The target is a VOC family protein from Actinomycetes: MTVAPQQSGVLRGIAVAVQDTAAAERLLGRVTDLPVTVRDGDRWTALEAGGLTVALTVTEELPGGAAVSLNVKVADVAAAHEELIAAGALSVMAPALTAHEERAAVRLGDSVVLSVYRSLPRQA

The starting binder is a nanobody (VHH): QLQLVESGGGLVQAGGSMRLSCAASRNFSAYAVGWHRQAPGKQRELVAKIYRGDPDYADSVKGRFTISRDNTKNTVYLQMNSLKVEDTAVYYCAAHFIFRANDYWGQGTQVTVSS

The site is built mainly from strands, where the nonpolar and aromatic target residues V38, W44, Y117 and L120 lie among polar and charged ones such as R12, T37, D40, E101 and R103. A helix supplies E60 and E61, and loops supply T98, A99, H100 and P121. Numbering is sequential along each chain and follows no antibody scheme.

All structures and binding effects described here are computed, not measured. The starting nanobody, which has no reliably predicted placement on the target, is the current lead until a variant improves on it.

## Variant 1: Branched nonpolar side chains

Together, Y31->V, K49->I, F99->I and R100->I are expected to hurt binding. They exchange aromatic rings and positive charges for branched hydrocarbons across all three binding loops, or CDRs. Neither design docks convincingly, so contacts cannot explain the loss.

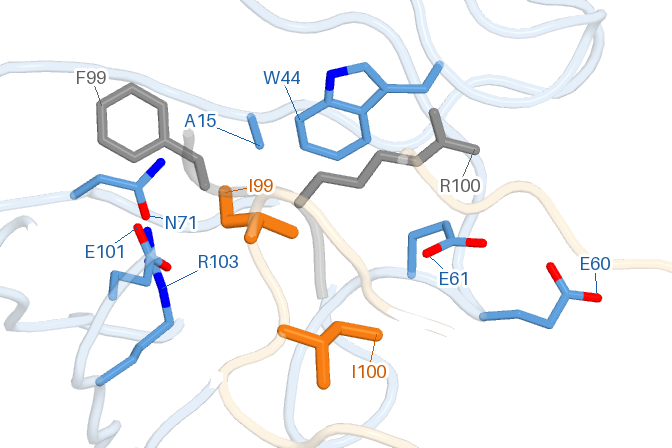
Binder F99->I and R100->I with target W44, E61, N71 and E101, showing old side chains in gray, new ones in orange and target residues in blue. Dashes in these pictures mark polar contacts in a single prediction; the text follows the consensus of the predictions, so the two can differ.

## Variant 2: Replacing two arginines

The combination A30->T, Y31->F, R52->G and R100->P is expected to hurt. Glycine generally loosens a backbone and proline restricts it, but with the binder's placement still uncertain, neither effect can be blamed.

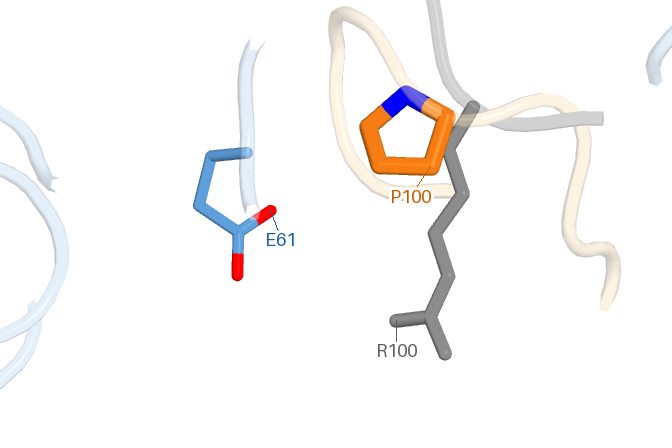
Binder R100->P with target E61, the old binder superimposed on the new pose.

## Variant 3: Redistributing bulk

This variant carries G34->S, K49->G, A95->Y and F99->L, and it is expected to hurt. Binder positions 34 and 95 grow while 49 and 99 shrink, and no dependable interface emerges.

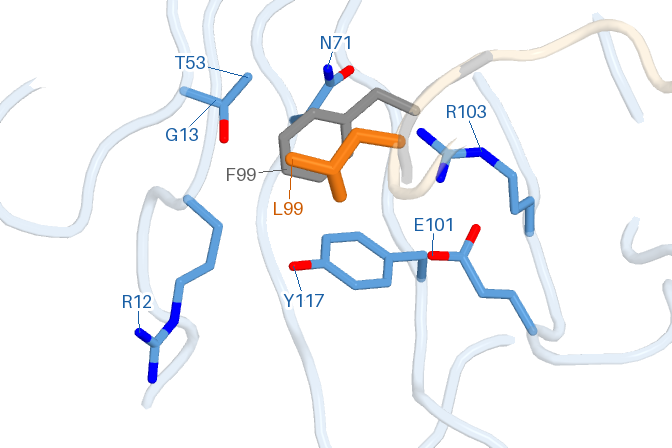
Binder F99->L among target R12, G13, T53, N71 and Y117.

## Variant 4: One ring added, one removed

Pairing D56->Y with F97->T is expected to hurt. CDR2 trades an acid for an aromatic ring, and CDR3 trades a ring for a small polar group. The pose is too uncertain to show which matters.

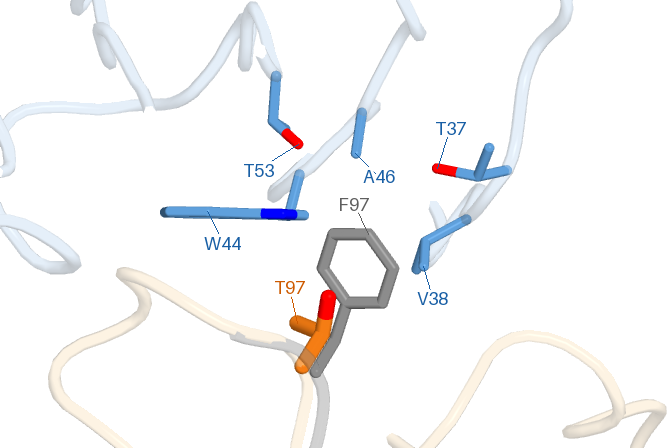
Binder F97->T with target V38, W44, A46 and T53.

## Variant 5: Serine and glycine

A30->S and I98->G are jointly expected to hurt. Removing the side chain at binder position 98 probably makes CDR3 more flexible, but there is no trustworthy complex in which to judge the effect.

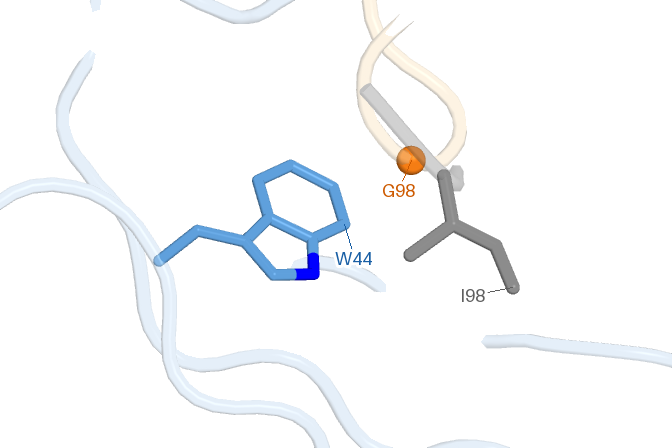
Binder I98->G with target W44, the old binder overlaid on the new pose.

## Variant 6: Moving an arginine along CDR3

The set A30->S, R52->G, I98->R and R100->P is expected to hurt. The binder loses positive charge at 52 and 100 and gains it at 98, and its placement stays unresolved.

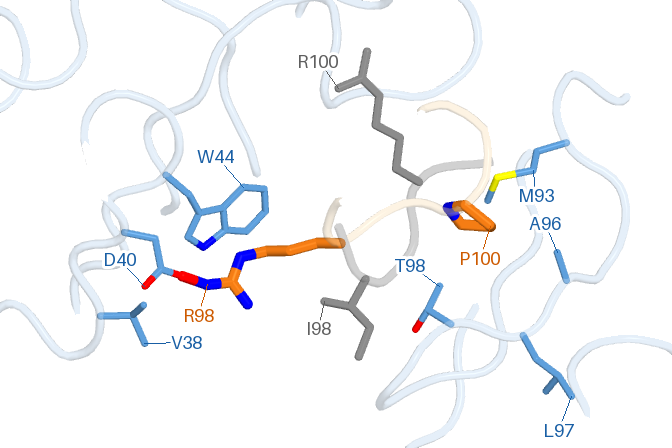
Binder R100->P and I98->R with target V38, D40, W44 and T98, the old binder aligned to the new pose.

## Variant 7: Glutamate at 97

Y31->F with F97->E is expected to hurt. CDR1 loses a hydroxyl and CDR3 gains an acid, again without a credible pose to interpret. The starting sequence remains the current lead.

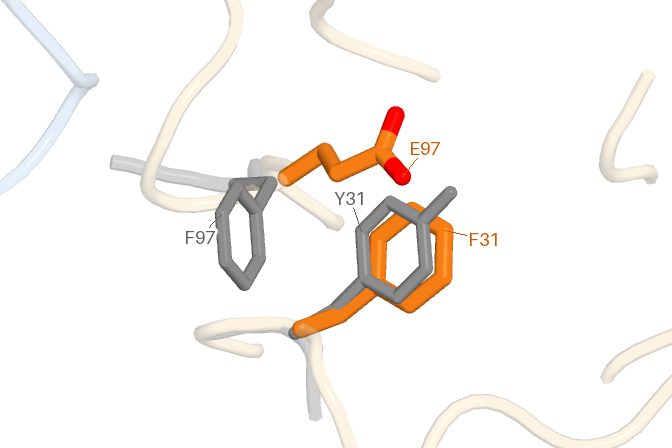
Binder F97->E and Y31->F, with the old binder overlaid on the new pose and no target residue near enough to draw.

## Variant 8: Glutamate at 98

The single substitution I98->E is expected to help greatly, and this variant becomes the current lead. The binder now takes a well-defined pose, in which E98 lies against target R12 and Y117, forming a salt bridge with the arginine and a hydrogen bond with the tyrosine. Isoleucine can make neither bond, so the carboxylate plausibly fixes the loop's position. Beside it, binder F99 nestles among target R12, G13, W44, T53, N71 and Y117, with backbone hydrogen bonds to target E101 and R103.

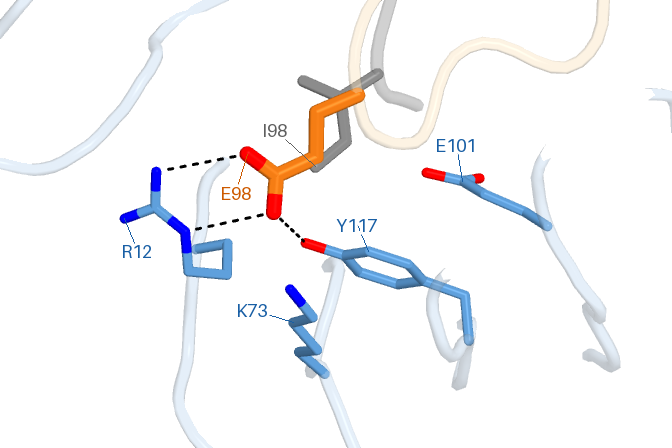
Binder I98->E with target R12, K73, E101 and Y117.

## Variant 9: Recasting the middle of CDR3

Y31->L, H96->R, E98->M and F99->N are expected to hurt severely. The defined pose disappears. In the current lead, binder Y31 rests on target V38, and binder H96 hydrogen-bonds to target E101. Methionine cannot keep the salt bridge to target R12, and asparagine lacks the broad nonpolar face of F99. These are likely causes, though none of the substitutions is isolated.

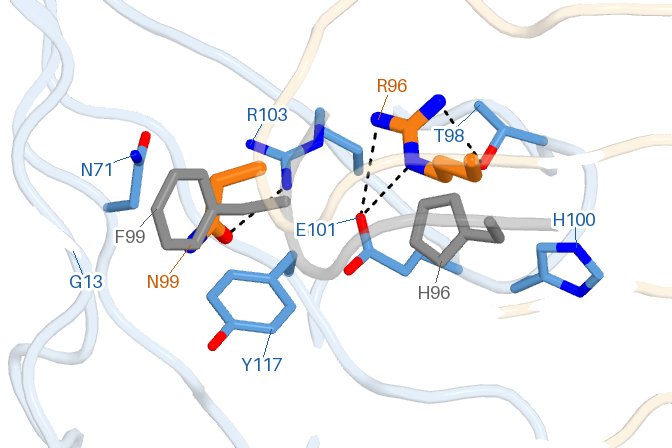
Binder F99->N and H96->R with target N71, H100, E101 and Y117.

## Variant 10: Enlarging two CDR1 alanines

A30->Y and A32->I are expected to help, and both pass into the current lead. Binder Y30 lies against target T37, as the alanine does. Where A32 only grazes target H100, I32 presses against it and gains a backbone hydrogen bond, suggesting a closer fit to that loop.

Elsewhere, binder R26 and D56 gain salt bridges to target D40 and R122, respectively, while D56 leaves target P121. Binder H96 switches its hydrogen bond from target E101 to T98.

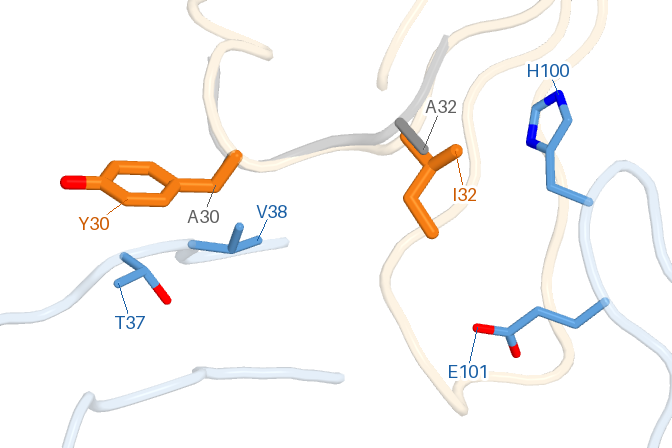
Binder A30->Y and A32->I with target T37, V38, H100 and E101.

## Variant 11: CDR1 and the end of CDR3

Combining Y30->S, Y31->F, A101->F and D103->E is expected to hurt. Binder S30 hydrogen-bonds to the backbone of target T37, F31 stays on target V38, and F101 reaches target M93. The longer E103 keeps the bond to the target A99 backbone but loses contact with T98. The bond from binder I32 to target H100 and the bridge from binder D56 to target R122 also go, and such losses may outweigh the gains.

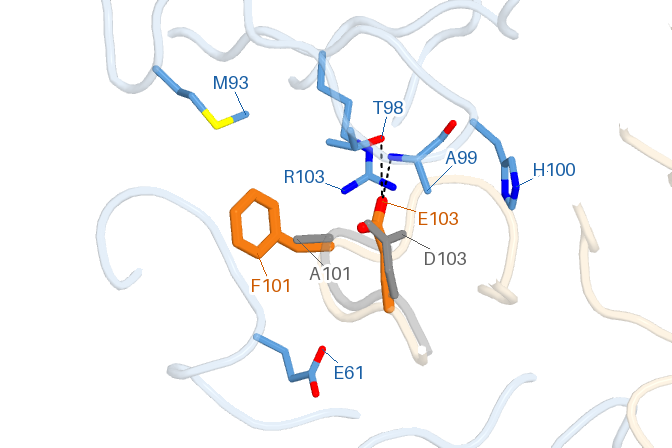
Binder D103->E and A101->F with target M93, T98, A99 and R103.

## Variant 12: Aspartate at 30

On its own, Y30->D is expected to hurt greatly. Both side chains contact target T37, so the local picture explains little. Farther away, binder I32 loses its backbone bond to target H100, and binder H96 and D103 lose their hold on target T98. Despite new contacts with target E101 and D40, a looser fit to that loop may account for the result.

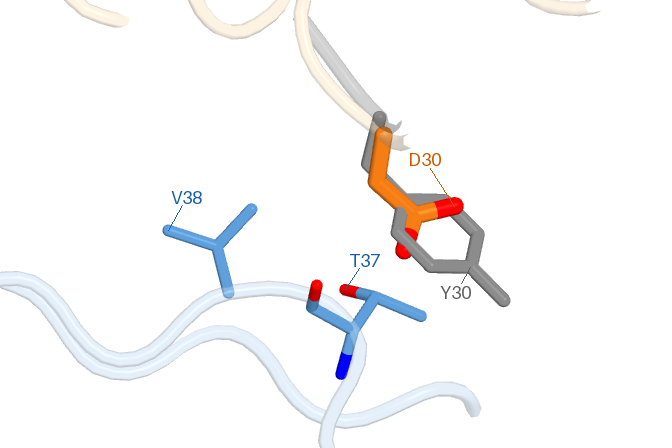
Binder Y30->D beside target T37 and V38.

## Variant 13: Threonine at 32

I32->T is expected to hurt. Threonine is branched like isoleucine but smaller and polar, and it only brushes target H100, without the backbone bond. Binder G34 and L46 also lose contact with that histidine, although binder D103 gains a bond to it. This isolated change suggests that the nonpolar reach of I32 is useful.

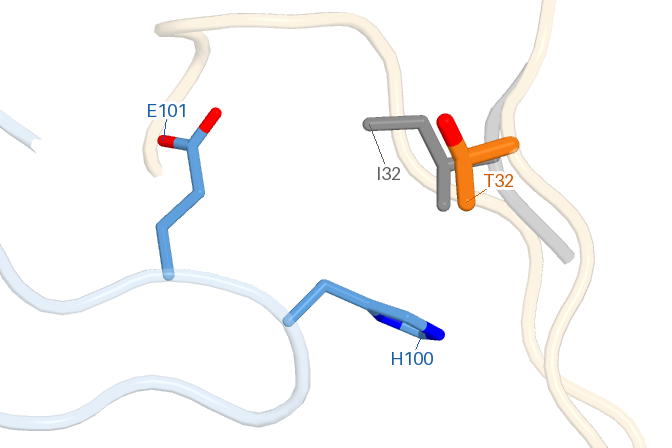
Binder I32->T with target H100 and E101.

## Variant 14: Adjacent pairs in two loops

Y30->D, Y31->F, H96->G and F97->I are together expected to help, and all four enter the current lead. Binder D30 now touches target V38 as well as T37, and F31 reaches target D40 as well as V38. G96 gives up the histidine's hydrogen bond and nearly all its packing, while I97 keeps target V38 and W44 but releases A46 and T53.

Binder H36 and R52 gain bonds to the target backbone at A99 and T37, respectively, as hydrogen bonds to target H100 and the bridge to R122 are lost. Because Y30->D alone is strongly unfavorable, its effect appears to depend on context. Perhaps the smaller CDR3 residues let the binder settle differently.

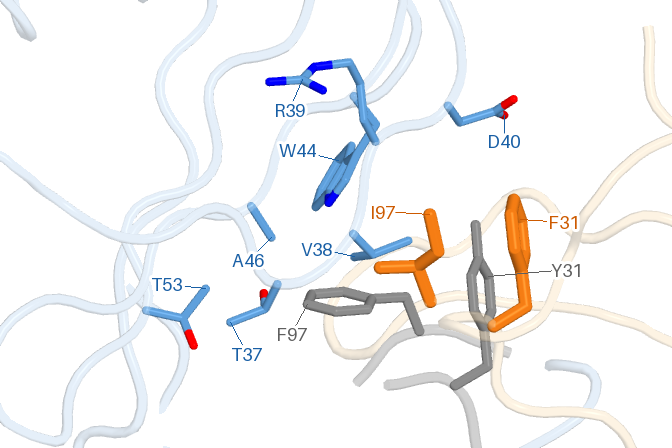
Binder F97->I and Y31->F with target V38, D40, W44 and T53.

## Variant 15: Histidine and a shorter acid

F31->H with E98->D is expected to hurt badly. The binder no longer has a reliable placement. Aspartate keeps the charge but is one methylene shorter, and may fail to reach both target R12 and Y117. The more polar histidine may also suit target V38 less well than phenylalanine does, and the two effects cannot be separated.

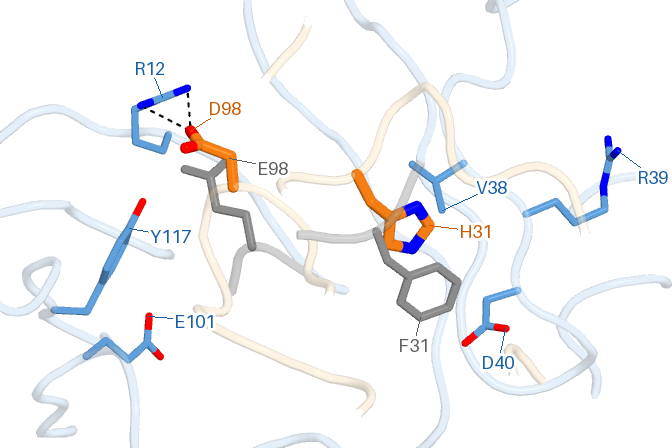
Binder E98->D and F31->H with target R12, V38, D40 and Y117.

## Variant 16: Tyrosine at 34, leucine at 103

Introducing G34->Y and D103->L is expected to hurt greatly. Both new side chains meet target H100, whereas G34 has no steady partner and D103 bonds to the target A99 backbone, which a leucine side chain cannot do. Binder I32 loses target H100, and binder N102 loses its bond to target E61. The added bulk seems to displace useful contacts.

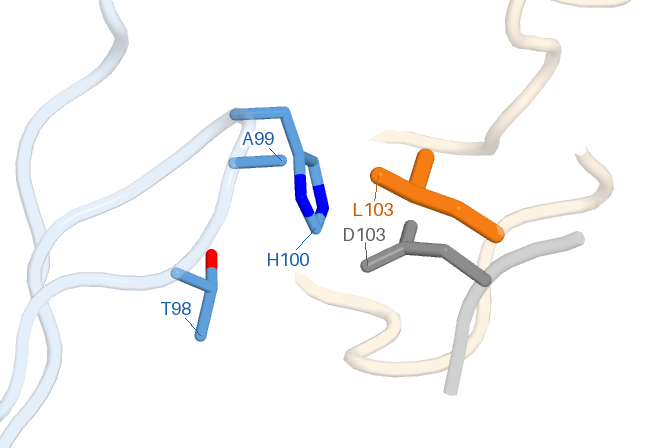
Binder D103->L with target T98, A99 and H100.

## Variant 17: Larger aliphatic residues

V33->L and G96->I are expected to hurt severely. Neither side chain at binder position 33 engages the target steadily, while I96 presses on target A99 and H100, where glycine makes only slight contact. The contacts reveal no clear penalty, though crowding at 96 or altered internal packing at 33 is possible.

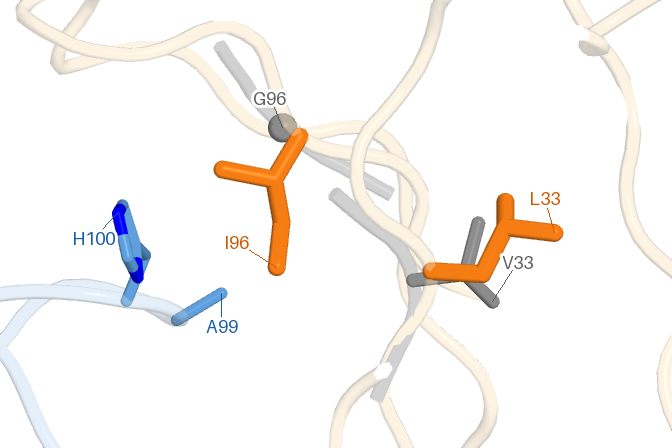
Binder G96->I and V33->L with target A99 and H100.

## Variant 18: Changes across CDR1 and CDR2

As a group, F31->H, I32->Y, K49->S and R52->N are expected to hurt greatly. Binder Y32 keeps target H100 and takes over the bond that K49 makes to the target L120 backbone. However, S49 scarcely reaches target L120 and P121, H31 only skims target V38, and N52 loses the bond to the target T37 backbone. The tyrosine apparently cannot make up for the shorter side chains.

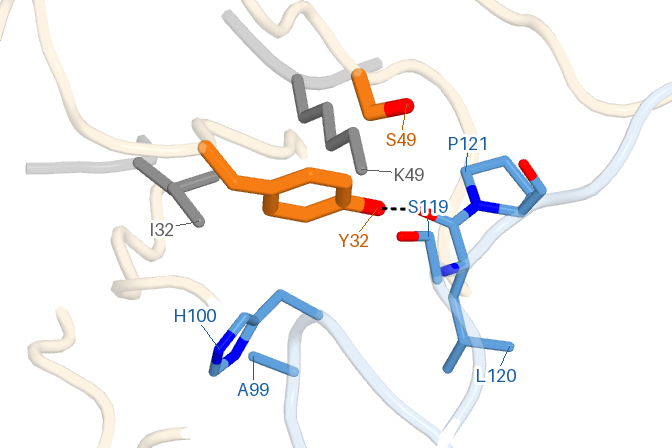
Binder I32->Y and K49->S with target H100, L120 and P121.

## Variant 19: Glutamine and three aromatics

D30->Q, R52->Y, Y57->F and G96->F are expected to hurt by a wide margin. Binder Q30 gains a bond to the target R39 backbone, Y52 loses the one to target T37, and position 57 stays marginal. F96 contacts target A99 and H100 while binder I32 loses H100. As with I96, this suggests that nonpolar bulk at 96 crowds the target loop, though neither case isolates it.

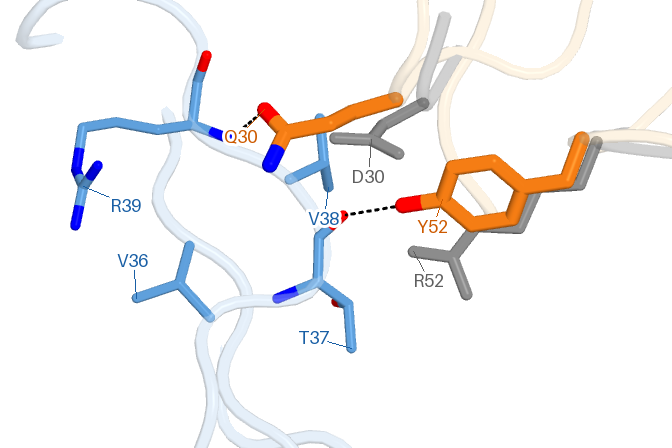
Binder D30->Q and R52->Y with target T37, V38 and R39.

## What this target wants from a binder

The best design is variant 14, which carries A30->D, Y31->F, A32->I, H96->G, F97->I and I98->E and is expected to bind far better than the start, through a confidently modelled interface.

Its sequence is: QLQLVESGGGLVQAGGSMRLSCAASRNFSDFIVGWHRQAPGKQRELVAKIYRGDPDYADSVKGRFTISRDNTKNTVYLQMNSLKVEDTAVYYCAAGIEFRANDYWGQGTQVTVSS

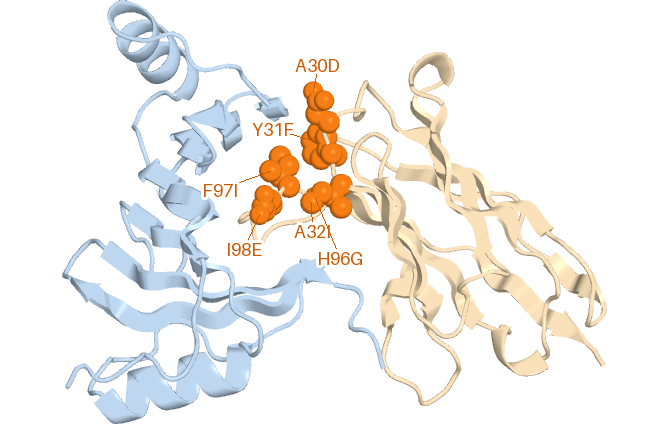
The whole final complex, with the target pale blue, the binder pale orange and side chains that differ from the start as orange spheres.

The predictions favor an interface centered on CDR3, most clearly glutamate at binder position 98 facing target R12 and Y117. Beside it, they favor aromatic F99 against the strands and nonpolar I97 against target V38 and W44. Polar contacts surround this core, although none is tested alone: binder R100 bridges to target D40 and E61, and binder D103 bonds to the target A99 backbone.

In the other loops, the favored pattern is isoleucine at 32 against target H100, phenylalanine or tyrosine at 31 against target V38, and long side chains at 49 and 52 that donate hydrogen bonds to the target backbone. Aspartate at 30 is favored only alongside the substitutions at 31, 96 and 97.

The predictions disfavor threonine at 32, along with combinations that shorten or neutralize E98, remove the F99 ring, or put large hydrophobic groups at 34 or 96, where glycine appears to leave room for the target's H100 loop.